# Tuning a minibinder against a Vibrio metallo-endopeptidase

A phenylalanine sits amid a largely helical site on our target, an ImmA/IrrE family metallo-endopeptidase from Vibrio. In the starting design, a 71-residue minibinder, two tryptophans and an isoleucine rest against its ring.

Target sequence: MLHSVDKKITFAEISEIKSAQDILEKVYGDLDSIELPIDIDFIINSISGVSLSEKLDLENLNTAGFVQVKRDDQNIVNDVCIWANPTECETRKRFTKAHEIGHLVHDIFPSLDDSSANESFIDRLDRREGSSSFIEQRANRFAAQLLMPANLVRKEVSKLVSLYKEREEKISLDQAIETLATSFNTSKDAMKFRLMNLNLIK

Starting binder: SEEVEFDFDNFSEDDIWAMIEFLVDRYVKENPEEAAQMSDDEFWLLAFEILGSMSEEELEQLLQKGMEKMQ

Modelled complex:
Amino acid sequence: MLHSVDKKITFAEISEIKSAQDILEKVYGDLDSIELPIDIDFIINSISGVSLSEKLDLENLNTAGFVQVKRDDQNIVNDVCIWANPTECETRKRFTKAHEIGHLVHDIFPSLDDSSANESFIDRLDRREGSSSFIEQRANRFAAQLLMPANLVRKEVSKLVSLYKEREEKISLDQAIETLATSFNTSKDAMKFRLMNLNLIK
Amino acid sequence: SEEVEFDFDNFSEDDIWAMIEFLVDRYVKENPEEAAQMSDDEFWLLAFEILGSMSEEELEQLLQKGMEKMQ
């Protein structure tokens, strides 16, 4: 327990986490000065009791990622491991990792604190099934908010607009999306969606 | 610049997420085999395409359904 005090998010603080913004505040302090792209591996490594694995897993080649709760012989939680499929491209792995943190926050950490809870958590989603889509969409929302925080997206859009105005140039929508996606290290489709989600493009 | 055919000015970030969650949930239930092969980006692209084809009235109806699922 004492060694978890060195983490940005300690065991005592886990119950306080409710949102992607809470994580960013705990890890970085100042939401407006975070360097882009968001270092998702650093965030995961900042959470007490959580580990990250990208080890090739032949039984999960078609799975983007999952969370696994590991227990000792006395059924006490020993570790919570996020796995991200190493065969995926970087932007996809980053989204998967953020998605799995969403499951930690909304589904796993709450159940670990409730000794009377007997709910099983689906710690991996196979989209072929579709039966748990609300939980998965909540995790997708969390991932978007963690990797593309609204304040930083708005700041970068303002910087981009100001730069092109100073150059007396116009920027196409596709060029803006590509530039922003590069800055946040996300796919162009994810950034386009996020910009629409924030009402920054029509 | 390219034109975007839809207008979300009257919808918050949360409203748009509610609409997406309903669309994806419906798609997965109606197309389980295709959904099993889709990535998150592919779901977002699909949701984006569907939302862009909807009228304001359709978007408002979709929002109501999505909020019922989230609430």

That phenylalanine is F193. Residues numbered up to 71 here are the binder's, and higher numbers are the target's. All structures and effects on binding are computed predictions, not measurements. Each mutant is compared with the template, the best design so far.

## 1. E2->K/E13->D/V28->I/D41->N

Q: E13 hydrogen-bonds to Q145, forms a salt bridge with R194 and contacts L198. D41 hydrogen-bonds to S187, while E2 and V28 have no steady partner. How does this mutant fare?

A: It underperforms in silico, with no reliable binding pose. Aspartate may be too short to replace E13, but any of the substitutions could contribute.

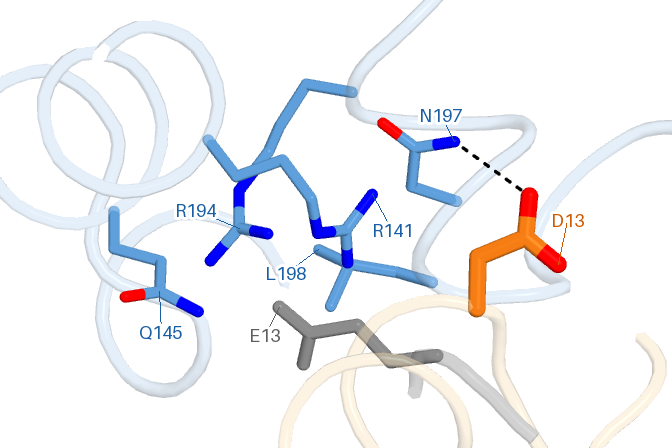
E13->D near Q145, R194 and L198, with the old side chain gray, the new one orange and target residues blue. Only one of the repeated predictions is pictured each time, with dashes for its possible hydrogen bonds; the text counts only contacts that most of the models share.

## 2. E13->A/A35->V/S39->R/D41->Y

Q: E13 and D41 change again, along with A35 and S39, which make no lasting target contact. What follows?

A: A predicted loss, again without a trustworthy pose. Alanine cannot pair with R194, which is one possible cause.

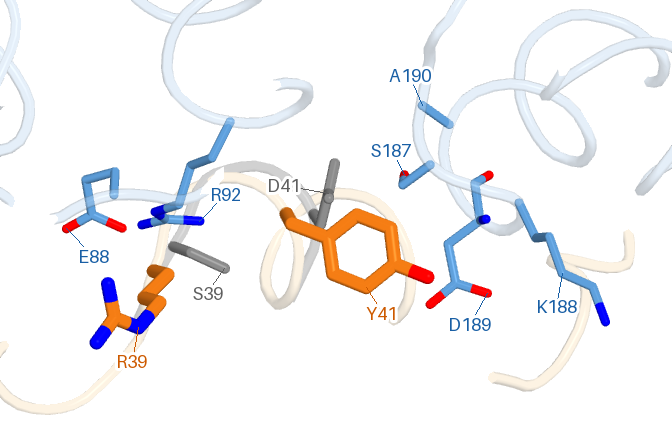
D41->Y and S39->R laid onto the earlier pose, near R92, S187 and D189.

## 3. D40->I

Q: D40, in helix 3, only grazes R92, F95, R127 and N140. What does isoleucine do here?

A: It is predicted to stabilize the complex and enters the template. I40 packs against F95 and N140, and contacts appear elsewhere, including L45 with F193. A hydrocarbon side chain probably suits the F95 ring better than a carboxylate does.

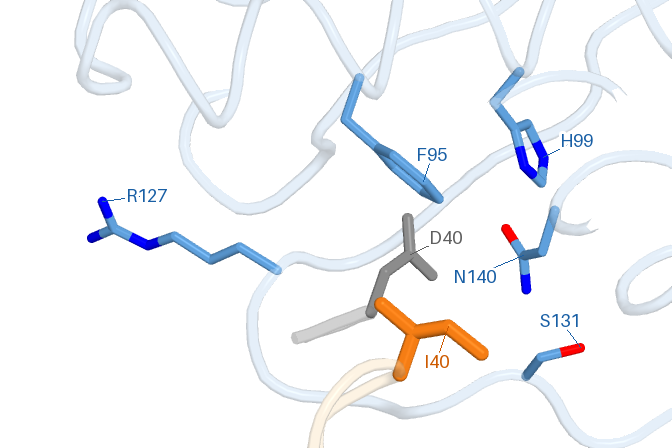
D40->I beside F95, R127 and N140.

## 4. E5->D/D9->E/V24->W/D41->T

Q: E5 has no steady partner, D9 brushes N199 and V24 rests on Q137. D41 contacts S187 and A190, close to the like-charged D189. Does predicted affinity shift?

A: Hardly, so the template stays. W24 still rests on Q137. T41 keeps only A190, so escaping the repulsion may be offset by losing the S187 hydrogen bond.

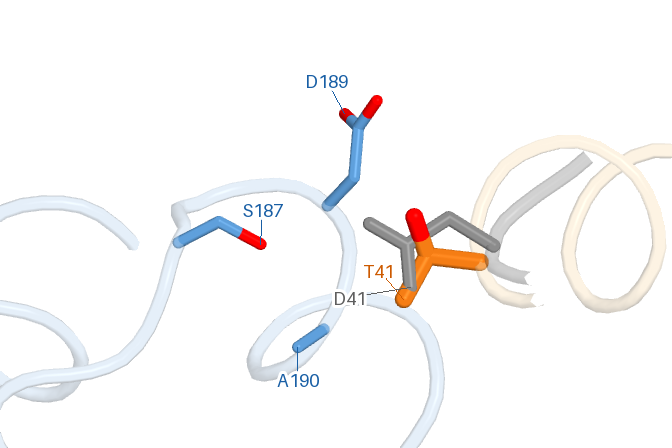
D41->T beside S187, D189 and A190.

## 5. D41->E

Q: What if D41, bonded to S187 and close to D189, keeps its charge but grows by one carbon?

A: Predicted affinity is higher, and E41 is carried forward. The hydrogen bond and the packing on D189 and A190 survive. The longer chain seems to move its charge away from D189.

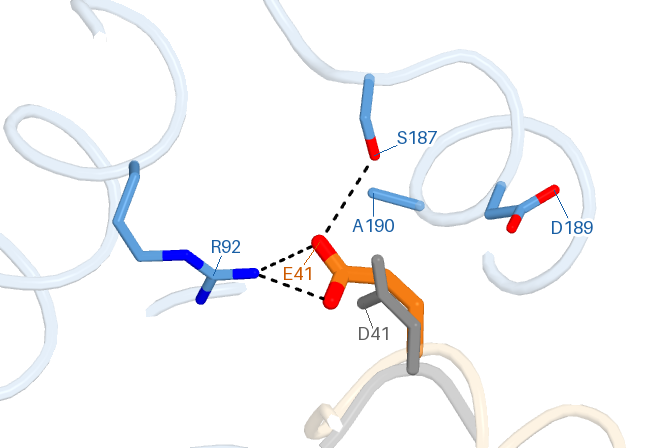
D41->E with R92, S187, D189 and A190.

## 6. E21->Q

Q: E21, in helix 1, forms a salt bridge with R141 and meets Q137 through packing and a backbone hydrogen bond. How does its neutral counterpart compare?

A: Glutamine is predicted to be harmful. Only the packing on Q137 remains. Since the two side chains are similar in size, the missing charge is the likely cause.

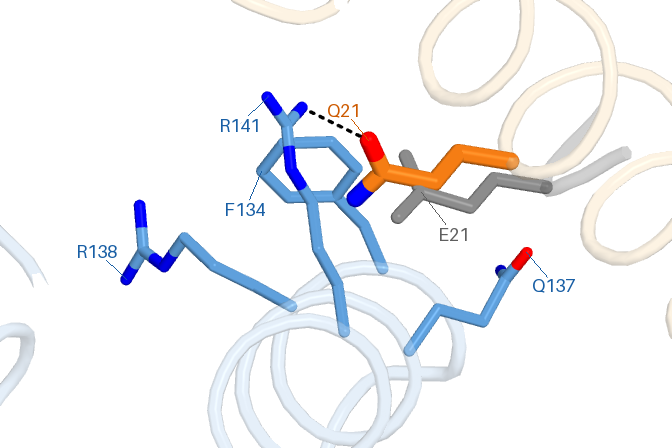
E21->Q near Q137, R138 and R141.

## 7. F8->E/E21->D/D25->A/E41->D

Q: F8 skims N199, and D25 skims S132 and Q137. E21 pairs with R141, and E41 bonds to S187. What is the combined effect?

A: A large predicted loss. D21 loses the salt bridge, A25 has no steady partner, and D41 again sits close to D189. Both shortened acids are plausible causes, though neither is isolated here.

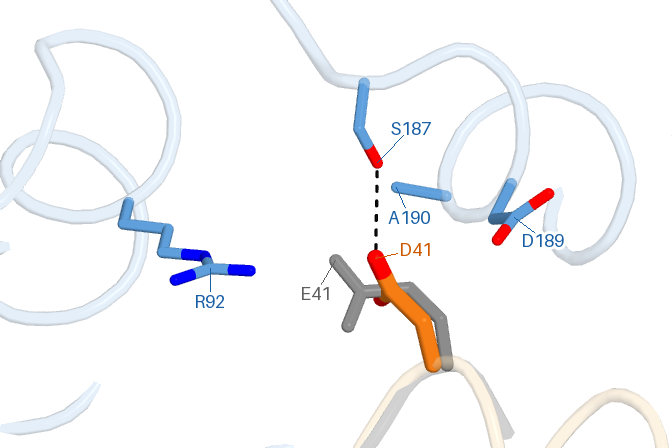
E41->D with R92, S187, D189 and A190.

## 8. E21->K

Q: E21 contacts Q137 and R141. What happens when its charge is reversed?

A: Lysine is predicted to destabilize the complex severely, and no dependable pose emerges. It would put a positive charge beside R141, presumably turning attraction into repulsion.

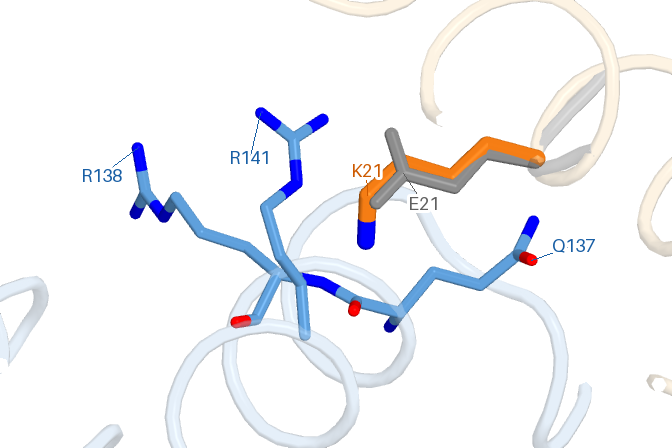
E21->K laid onto the earlier pose, near Q137, R138 and R141.

## 9. E13->K

Q: How does the same reversal play out at E13, the partner of Q145, R194 and L198?

A: Predicted affinity is far lower, and the binder's placement becomes uncertain. Lysine cannot form the salt bridge and probably repels R194.

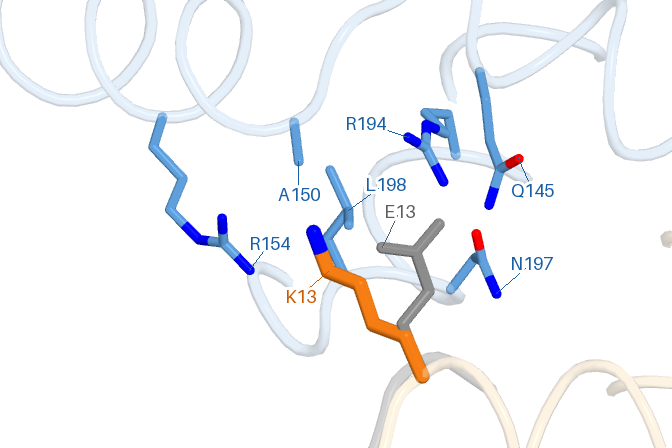
E13->K laid onto the earlier pose, near Q145, R194 and L198.

## 10. E13->L

Q: Besides its polar bonds, E13 leans on L198. What does leucine make of this position?

A: It underperforms badly in silico, with no credible pose. Leucine carries no charge, so repulsion cannot be the whole story at position 13. The bonds to Q145 and R194 appear to matter in themselves.

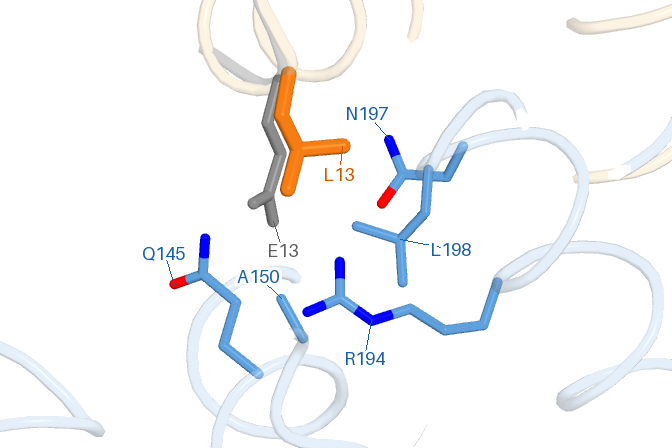
E13->L laid onto the earlier pose, near Q145, R194 and L198.

## 11. D9->S/I16->Y/D25->A/L45->K

Q: D9, I16 and D25 touch the target only lightly, while L45 packs against D189, K192 and F193. Where does this set lead?

A: To a large predicted loss and no well-defined pose. A lysine beside K192 and the F193 ring may be unwelcome, but the other substitutions cannot be ruled out.

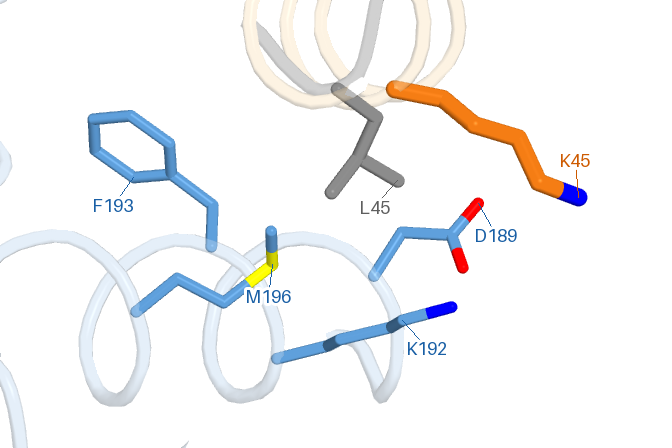
L45->K laid onto the earlier pose, near D189, K192 and F193.

## 12. F8->M/D9->S/F48->L/S53->K

Q: F8 and D9 graze N199, F48 lies against F193, M196 and N197, and S53 has no steady partner. How does the mutant compare?

A: It outperforms in silico and becomes the template. M8 makes a backbone hydrogen bond to N199, and L48 keeps F193 and M196, although E13 leaves L198. The new bond may help, but no single substitution can be credited.

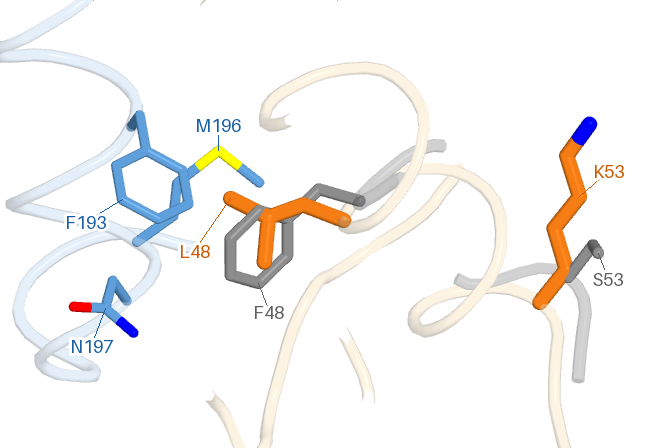
F48->L and S53->K, with target residues F193, M196 and N197.

## 13. V28->M

Q: V28 rests against S132, in a target loop. What difference does methionine make?

A: It is predicted to be harmless but no improvement, and is not kept. M28 has no steady partner, suggesting that the S132 contact contributes little.

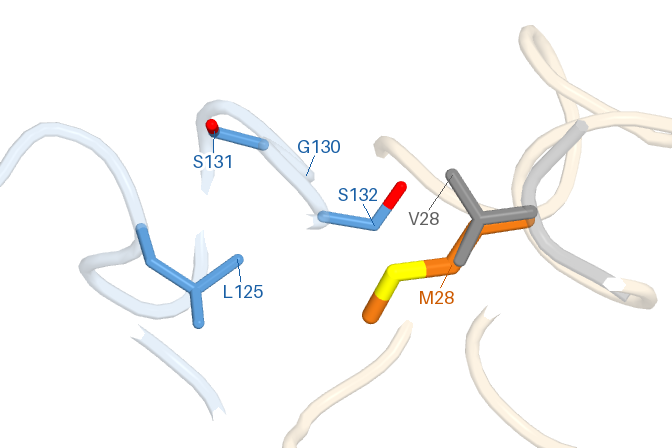
V28->M near G130, S131 and S132.

## 14. L45->F

Q: L45 packs against D189, K192 and F193. What does an aromatic ring do in its place?

A: Predicted affinity is about unchanged, so the template stands. F45 also reaches M196, and E13 regains L198. However, E41 loses its S187 bond and a salt bridge the template makes with R92, and E21 loses its backbone bond to Q137. These shifts may cancel out.

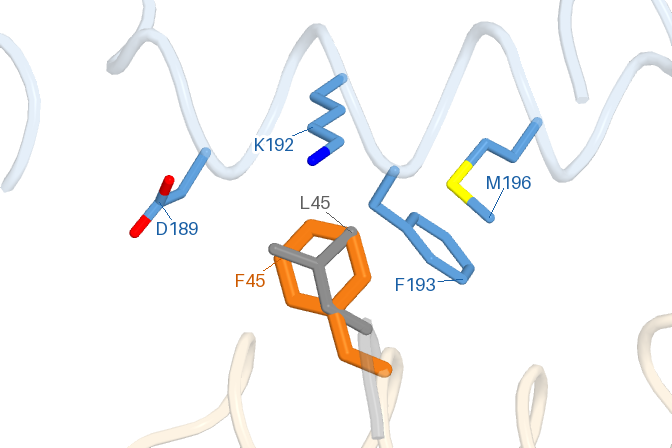
L45->F among D189, K192, F193 and M196.

## 15. S1->I/M8->H/I16->Y/M38->D

Q: S1 and M38 lack steady partners, M8 has its backbone bond to N199, and I16 brushes N197 and N199. What is the result?

A: The set is predicted to be very harmful. H8 loses N199, F6 leaves M196 and K202, and E41 parts from R92, while I1 merely grazes I171 and S172. The binder's N-terminal loop may have been displaced, though the responsible substitution is unclear.

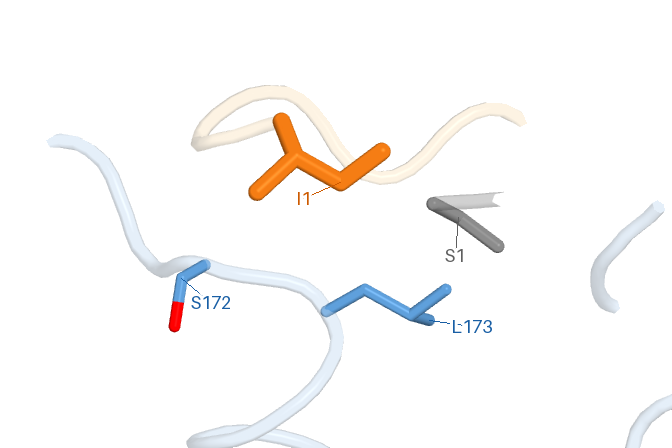
S1->I near S172 and L173, with the old binder laid onto the new pose.

## 16. F6->Y/A18->T/L45->F/M70->E

Q: F6 packs against M196 and K202, A18 has no steady partner, L45 contacts D189, K192 and F193, and M70 rests on F134. What do these substitutions do together?

A: They give a predicted gain, and all are kept. Y6 retains only K202, T18 brushes R141, and E70 stays on F134. F45 adds M196, with the same shifts elsewhere as in mutant 14. Because L45->F alone was neutral, the gain probably needs at least one other substitution, but the contacts do not explain it.

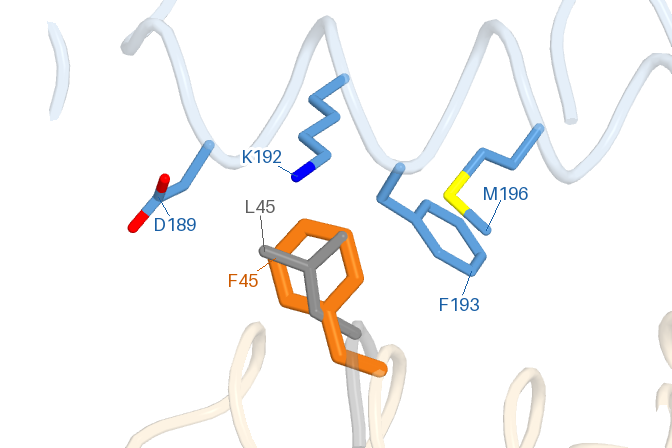
L45->F with D189, K192, F193 and M196.

## What this target wants from a binder

Mutant 16 is the best design overall, with a confidently modelled interface and predicted affinity far above that of the start.

Final binder: SEEVEYDMSNFSEDDIWTMIEFLVDRYVKENPEEAAQMSIEEFWFLALEILGKMSEEELEQLLQKGMEKEQ

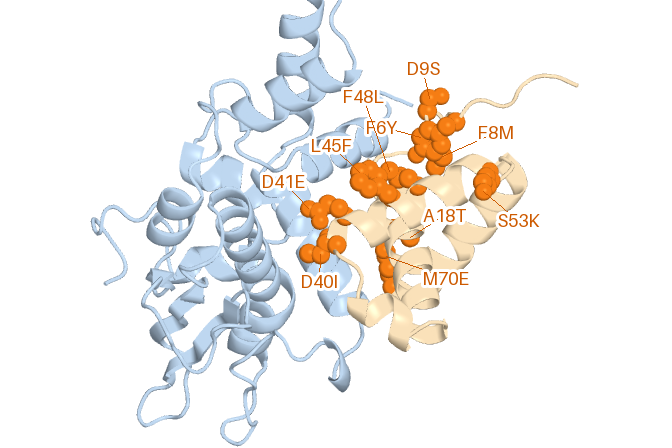
The final complex, with the target pale blue, the binder pale orange and side chains that differ from the start as orange spheres.

The predictions favor glutamate at binder positions 13 and 21, facing R194 and R141. Single substitutions removing either charge are predicted to be harmful. Aspartate also fared poorly at both, though only alongside other changes.

They also favor a nonpolar core around F193, F95 and M196. W17, I20 and W44 contribute to it but were never varied, so their importance is inferred from contacts. Isoleucine is preferred to aspartate at 40, leucine and phenylalanine both suit 45, and leucine is accommodated at 48. At 41, glutamate is preferred to aspartate, while position 28 tolerates methionine.

The predictions argue against lysine at 13 or 21, a short acid crowding D189 and, more tentatively, lysine at 45 or changes that pull the N-terminal loop off N199 and K202.